The target was the osmotically inducible protein OsmC from Tenacibaculum.

Target sequence: MNIELSNYNKHLVFEAKNQTGYSLLVGQTVDYTQVNAIRPMELMLVSLASCSSIDVVKILNKQKVVDFDYKVSIDASRVEDQIPSIFKEITITYSFDGEISSHKVKKATNLALEKYCSVAKIIEQTAKINYKVVLNKEEI

Starting minibinder sequence: GPLEPHLAIFDKVRAEVGATDGQLDVVLDVVFEEADQQPDGQFTEADANDPELIARLSERVRARLQ

Computed backbone of the complex, before any changes:
Amino acid sequence: MNIELSNYNKHLVFEAKNQTGYSLLVGQTVDYTQVNAIRPMELMLVSLASCSSIDVVKILNKQKVVDFDYKVSIDASRVEDQIPSIFKEITITYSFDGEISSHKVKKATNLALEKYCSVAKIIEQTAKINYKVVLNKEEI
Amino acid sequence: GPLEPHLAIFDKVRAEVGATDGQLDVVLDVVFEEADQQPDGQFTEADANDPELIARLSERVRARLQ
């Protein structure tokens, strides 16, 4: 696994590239440049959400659950009296809309986040990770 | 990733048992329950190619379906 990072502008935005040429903008937006980027600590949350979601979807797909809408949101806090300030607590909300049993979505989410998500295994060394499951607008 | 051996075992057990769509949650539960009993709490790629393991898990699925 290899990534390269280079300056995107003369300010605080960088382009991160993988070996196959896909890229994204990361860093800190300076208002007058009009260039938007995901901040480094936000990118960790994006990585957590996407890593666990790949496993959630794979587990559901194995049970032939394929027709649903899916959304993840994350709220995170950082330790206040420490520099650098790292994540203290992270709450991930996995939302499903569709005809799916509550057992299947709870099982898939638990397995993905608690056991198989490599990003979660890294982050949980220093932060508390909680999660909620919402099925058809109802927390279950 | 670490999930892939488990999905491979799932596929093989499902096929050996001939599980219907309504029985796939039982196959999933059996596979992942056995994974928790492994030394590191998960299967390896070698486990996915172990016919004795597949046969044993298939027996557990059949028993639970009765």

The structures and binding effects described here, however plausible, were all computed rather than measured.

When the binder underwent Q42Y, its complex with the target was predicted to form more readily. Gln42, in a binder loop, had only grazed the target's Tyr116. The new ring lay against target residues Lys115 and Tyr116, and the tyrosine hydrogen-bonded to the Lys115 backbone. This pairing of a broad surface with a polar anchor probably explained the gain, and the mutation was carried forward.

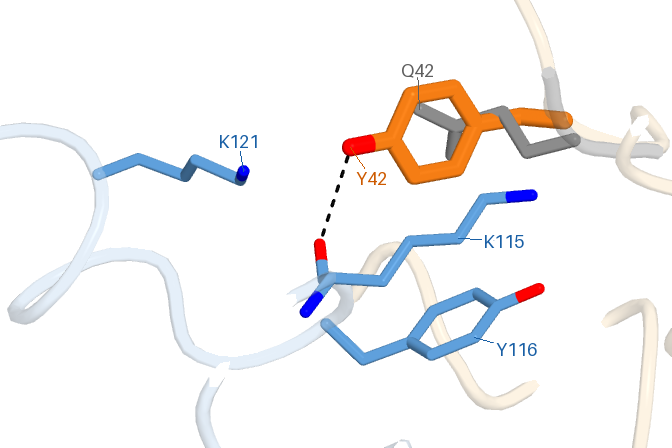
Q42Y beside target residues Lys115, Tyr116 and Lys121, with the old side chain gray, the new one orange and the target's residues blue. In every panel, a dashed line is a polar contact in that particular model; the description keeps to bonds found in a majority of the models.

Relative to the best design so far, H6L was predicted to bind worse. His6, in the binder's first helix, had rested on the target's Tyr116 and hydrogen-bonded to it. Leucine could not make that bond and hardly reached the ring, while the binder's Leu28 lost touch with target Ile59. The mutant was set aside.

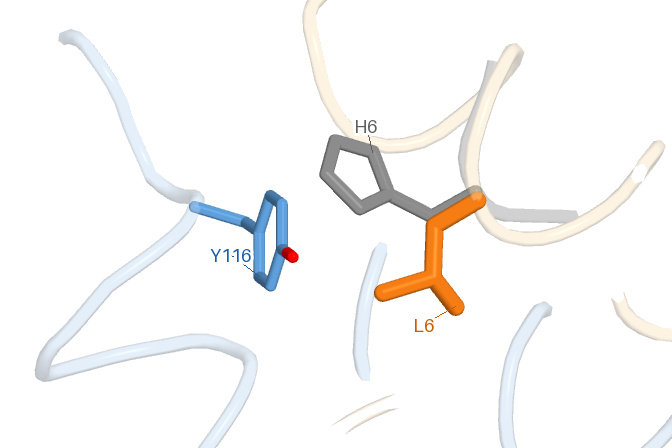
H6L beside the target's Tyr116.

For binding to the target, F10L/Y42V was computed to be harmful and was not kept. Leucine at binder position 10 still met the target's Lys62. Valine at position 42 still touched target Tyr116 but gave up both the packing and the hydrogen bond with Lys115. The loop mutation was thus the likelier cause, although neither was tested alone.

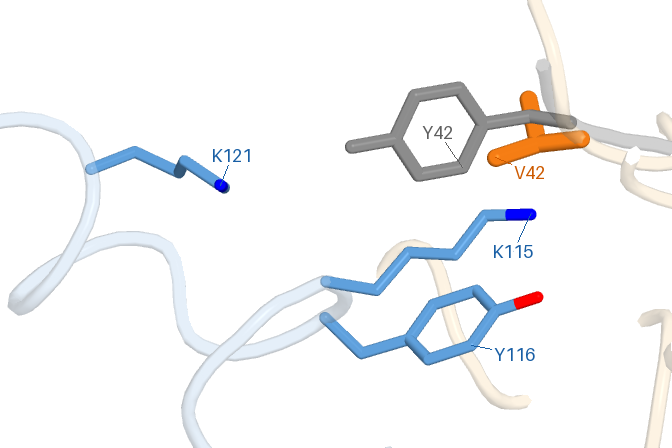
Y42V with target residues Lys115, Tyr116 and Lys121.

The binder carrying F32D fell short of the best design so far in predicted binding. Phe32, in its second helix, had covered the target's Leu111 and Tyr116. Aspartate stayed against Leu111 and formed a salt bridge with target Lys107, but no longer reached Tyr116, and the binder's Leu7 and Leu28 also shed some packing. In this setting the new ion pair apparently did not repay the lost nonpolar contact.

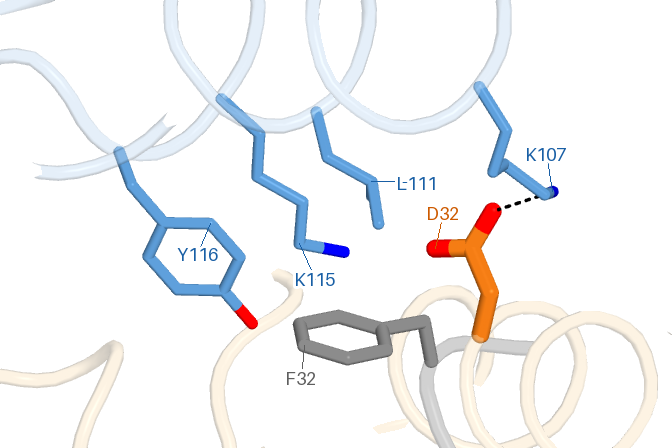
F32D among target residues Lys107, Leu111, Lys115 and Tyr116.

With L7Y/D29M, the complex was expected to form far less readily. The binder's new Tyr7 kept the leucine's contacts with target Lys58 and Lys62, reached Ile59 and hydrogen-bonded to Asp55. However, the binder's Leu3 came away from Lys58 and Ile59, perhaps crowded by the ring, and Met29 offered nothing in place of the aspartate's salt bridge to target Lys107. Either loss could have mattered.

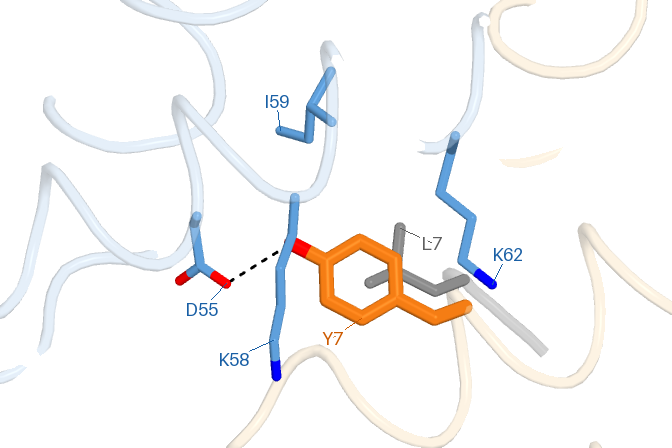
L7Y with target residues Asp55, Lys58, Ile59 and Lys62.

Compared with the best design so far, H6F/P39E/Y42E had far worse predicted binding. The mutant could not be placed reliably on the target, so its contacts were unknown. The binder's Pro39 had made no lasting contact, whereas His6 and Tyr42 had both supplied hydrogen bonds around the target's Lys115 and Tyr116, making their joint replacement a plausible cause.

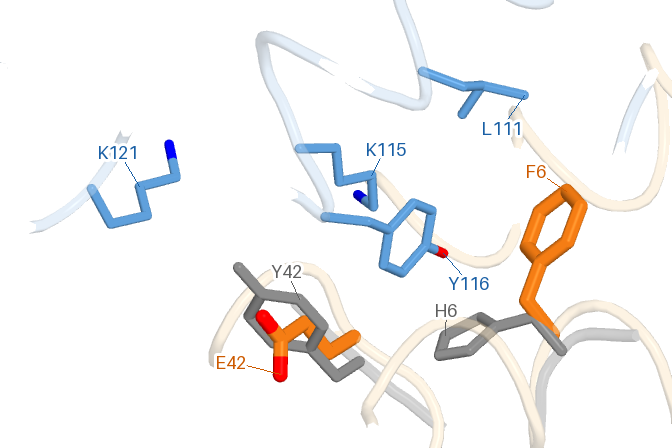
Y42E and H6F near target residues Leu111, Lys115, Tyr116 and Lys121.

For modelled binding, H6L/F32D/D36N was beneficial, and this mutant became the best design so far. The binder's Leu6 lay against target Tyr116, without the histidine's hydrogen bond. Asp32 exchanged the phenylalanine's nonpolar contacts for salt bridges to target Lys107 and Lys115, while Asn36 held Lys115 by a hydrogen bond instead of a salt bridge. The binder's Leu28 shifted from target Ile59 to Leu111.

H6L and F32D had each been unfavorable alone, so their effects depended on context. Removing the charge at binder position 36 may have freed Lys115 to pair with Asp32.

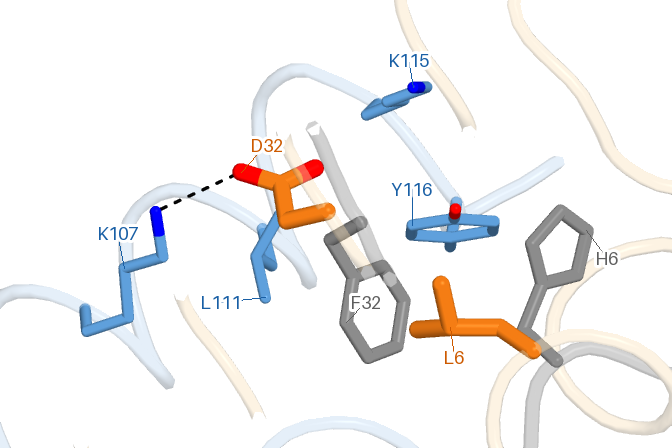
F32D and H6L with target residues Lys107, Leu111, Lys115 and Tyr116.

A binder bearing N36D/E52A roughly matched the best design so far in predicted binding and was not adopted. Its Asp36 traded the hydrogen bond for a salt bridge to target Lys115 again, and position 52, in the fourth helix, made no stable contact either way. Unless E52A masked an effect, position 36 accepted amide or acid, which cast doubt on charge removal as the explanation for the preceding gain.

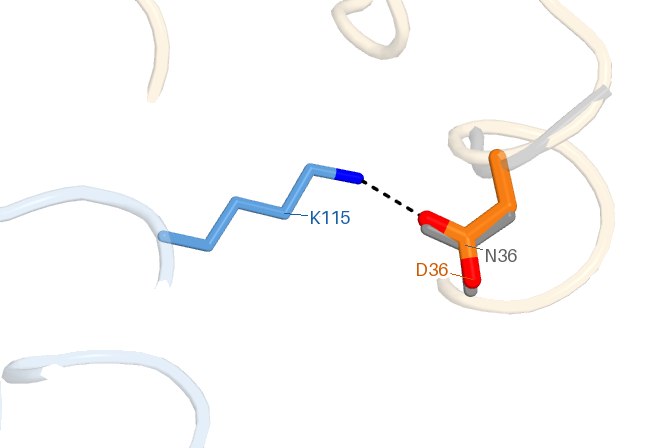
N36D beside the target's Lys115.

After L24N/Y42F, the complex was predicted to form less readily. Asparagine at binder position 24 hydrogen-bonded to the backbone of target Gln63 but lacked the leucine's contact with Lys64. The binder's Phe42 still rested on target Lys115 and Tyr116, yet without a hydroxyl it lost the bond to the Lys115 backbone. New polar contacts from the binder's Arg14 and Asp25 apparently did not compensate.

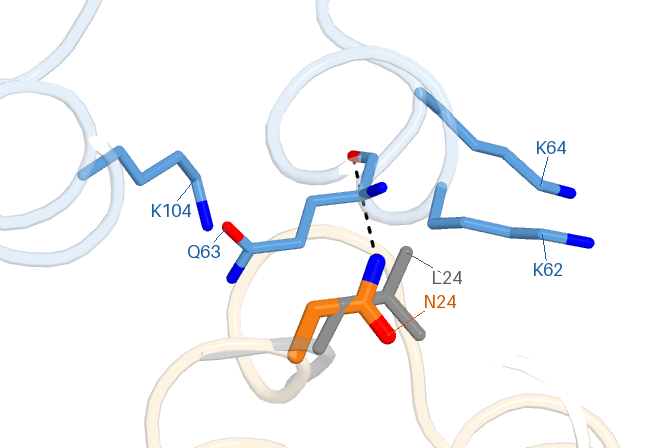
L24N with target residues Lys62, Gln63, Lys64 and Lys104.

Against the best design so far, E4S/D11L/Y42L was computed to bind far worse, and no dependable bound arrangement emerged. The mutations removed the binder's Glu4 and Asp11, which had paired with target Lys58 and Lys62 respectively, together with the loop tyrosine. Losing polar anchors in both helix and loop was probably too much, though the cost of each could not be separated.

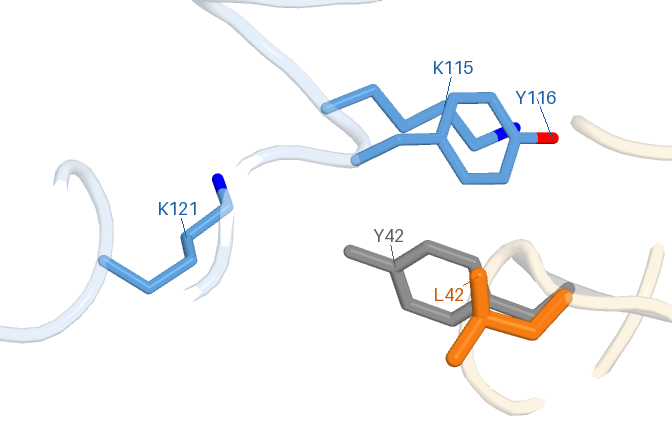
Y42L, overlaid on the earlier design's pose, with target residues Lys115, Tyr116 and Lys121.

The effect of L3D on predicted binding was severely harmful. Leu3, early in the binder's first helix, had nestled among the target's Asp55, Lys58, Ile59 and Tyr116. Aspartate kept only Lys58, forming a salt bridge as the binder's Glu4 lost its own. The mutant thus seemed to surrender a hydrophobic anchor merely to change the partner of a lysine that was already paired.

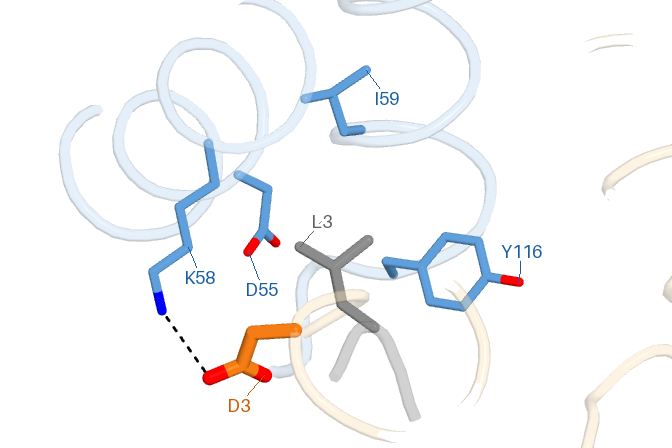
L3D among target residues Asp55, Lys58, Ile59 and Tyr116.

The binder with L28V/D29A was predicted to lag far behind the best design so far. Its shorter Val28 touched target Gln63 and Lys107 but no longer Leu111. Ala29 lost the aspartate's hydrogen bond to target His103 and its salt bridge to Lys107, and the binder's Leu24 loosened as well. As with D29M, the result suggested that the acid mattered, but again another mutation accompanied its removal.

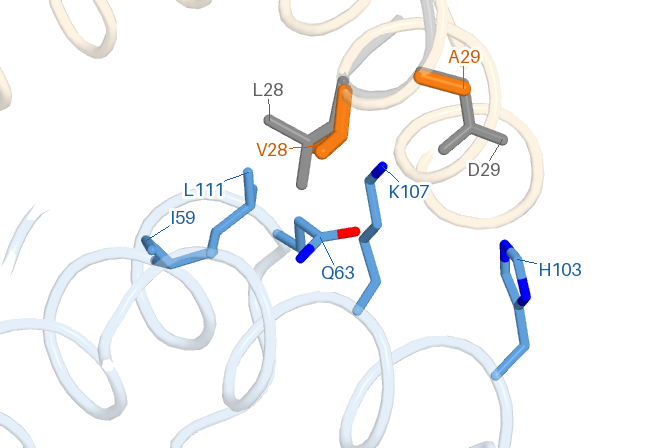
L28V and D29A with target residues Ile59, Gln63, His103, Lys107 and Leu111.

When the binder received L3V/A35L, the complex was expected to form far less readily. Val3 retained most of the leucine's partners but missed target Lys58. In the binder's second helix, Leu35 settled on target Tyr116, which alanine had only brushed. Meanwhile target Lys115 lost its salt bridge to the binder's Asp32 and its hydrogen bond to the Gly41 backbone. Added bulk may have disturbed that network, although the shorter residue at position 3 could also have been responsible.

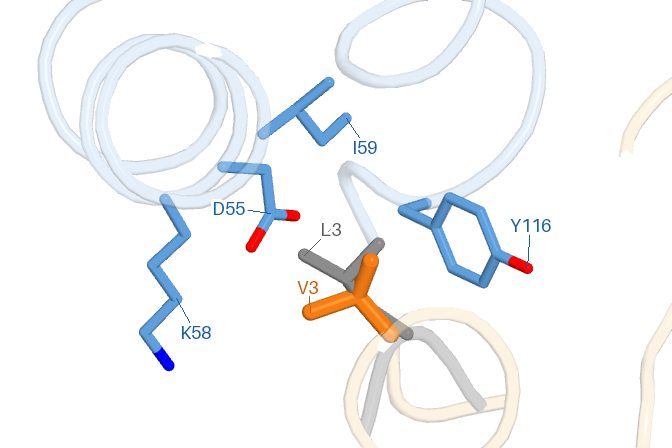
L3V among target residues Asp55, Lys58, Ile59 and Tyr116.

Relative to the best design so far, L7V/D32G was modelled as binding far worse. Valine preserved the contact of binder position 7 with target Lys62, but glycine abandoned the salt bridges to target Lys107 and Lys115. Since glycine also tends to destabilize helices, D32G was the stronger suspect.

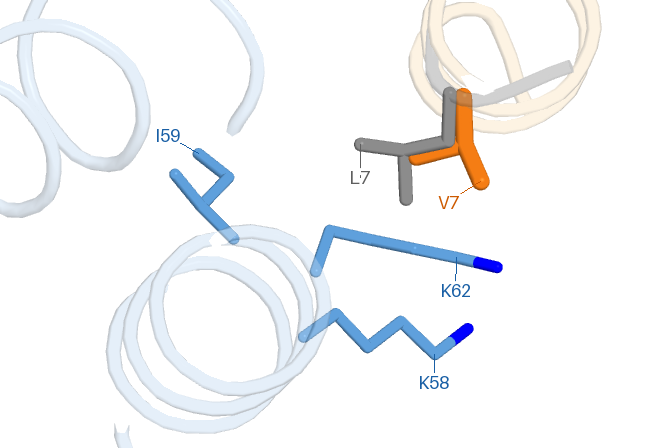
L7V beside target residues Lys58, Ile59 and Lys62.

For binding to the target, L6V/L7E was predicted to be detrimental. The binder's Val6 still met target Tyr116, and Glu7 remained against target Lys62 while gaining a salt bridge to Lys58. The binder's Glu4 lost its bridge to that same lysine, so, as with L3D, the added acid appeared only to relocate an ion pair at the price of a leucine.

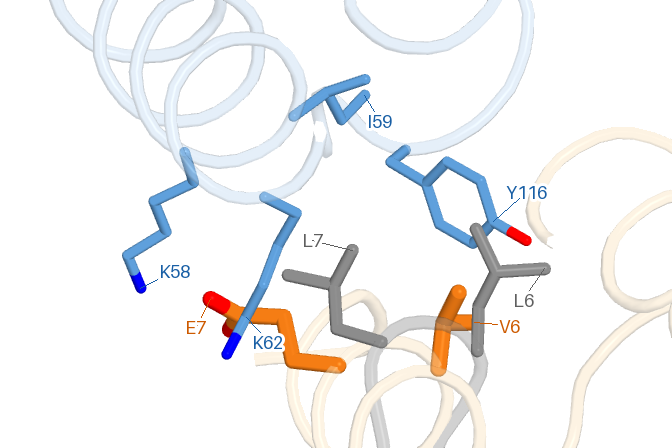
L7E and L6V with target residues Lys58, Ile59, Lys62 and Tyr116.

The binder carrying E4D/L57I outperformed the best design so far in predicted binding, and both mutations were kept. Its shorter Asp4 only skimmed target Lys58, giving up the glutamate's salt bridge, and position 57, in the fourth helix, had no persistent target contact before or after. The contacts did not explain the improvement.

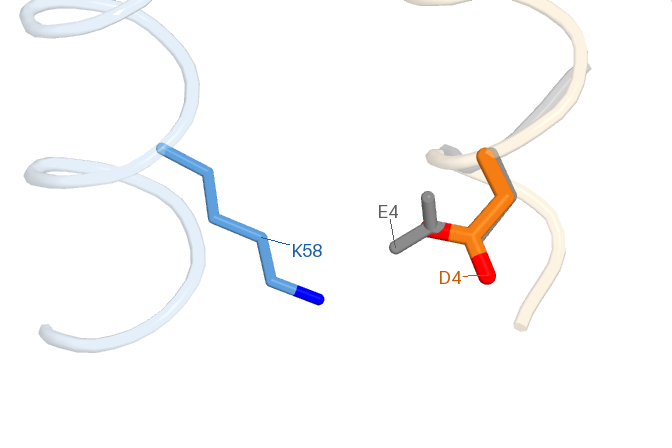
E4D beside the target's Lys58.

With L28F/D32E, the complex was computed to form less readily. The binder's Phe28 added target Ile59 and Lys107 to the leucine's partners, Gln63 and Leu111. Its Glu32 also reached Leu111 and still paired with Lys107, but no longer with target Lys115, and its Leu6 came off target Tyr116. Larger side chains seemingly gained local contact at the expense of the fit elsewhere.

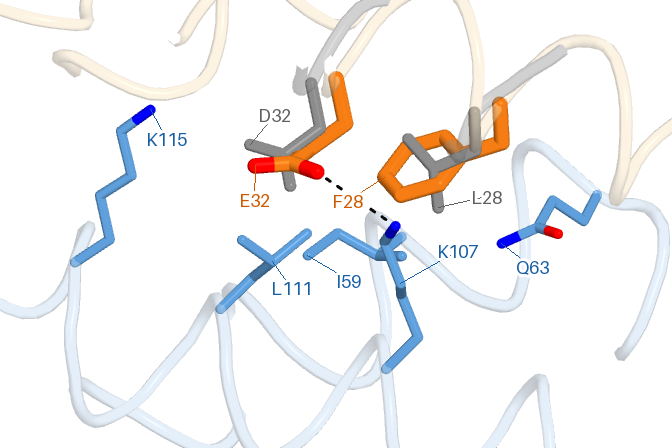
L28F and D32E with target residues Ile59, Gln63, Lys107, Leu111 and Lys115.

Compared with the best design so far, L6V/D21L/L28N was predicted to bind far worse, and its position on the target was uncertain. The binder's Leu6 had leaned on target Tyr116, its Asp21 had formed a salt bridge with target Lys64, and its Leu28 had lain against target Gln63 and Leu111. The combined loss of charge pairing and hydrophobic surface was a reasonable explanation, but no single mutation could be blamed.

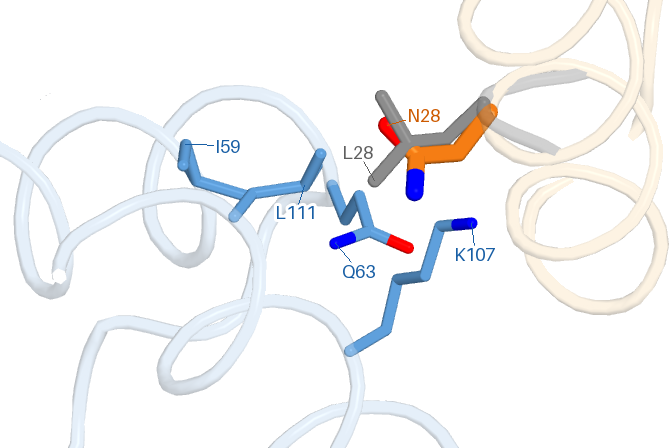
L28N, overlaid on the earlier design's pose, with target residues Ile59, Gln63, Lys107 and Leu111.

The best design overall carried E4D/H6L/F32D/D36N/Q42Y/L57I. It was predicted to bind far better than the starting design, through a confidently modelled interface.

Final sequence: GPLDPLLAIFDKVRAEVGATDGQLDVVLDVVDEEANQQPDGYFTEADANDPELIARISERVRARLQ

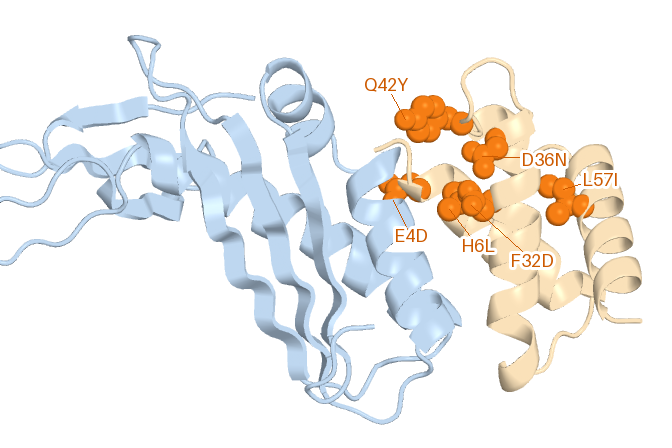
The whole final complex, with the target pale blue, the binder pale orange and the side chains that differ from the start as orange spheres.

The predictions favored a binder that met this lysine-rich surface with hydrophobic anchors flanked by well-placed acids. The clearest preferences, each isolated by a single mutation, were for leucine at binder position 3, against target Ile59 and Tyr116, and tyrosine at position 42, offering a ring to target Lys115 and Tyr116 and a hydrogen bond to the backbone. Combined mutations gave more tentative support to leucines at positions 7, 24 and 28, and to aspartates at 11, 21 and 29, facing target Lys62, Lys64 and Lys107 respectively. The binder's Leu6 and its Asp32, which bridged target Lys107 and Lys115, were favored only in combination. Position 36 appeared to accept asparagine or aspartate, and position 4 did not seem to need its salt bridge.

The predictions argued against replacing the binder's Leu3 or Leu7 with acids, against mutants that gave up Tyr42 or the paired aspartates at 11, 21, 29 and 32, and against those in which extra bulk at 7, 28 or 35 came with the loss of established contacts nearby.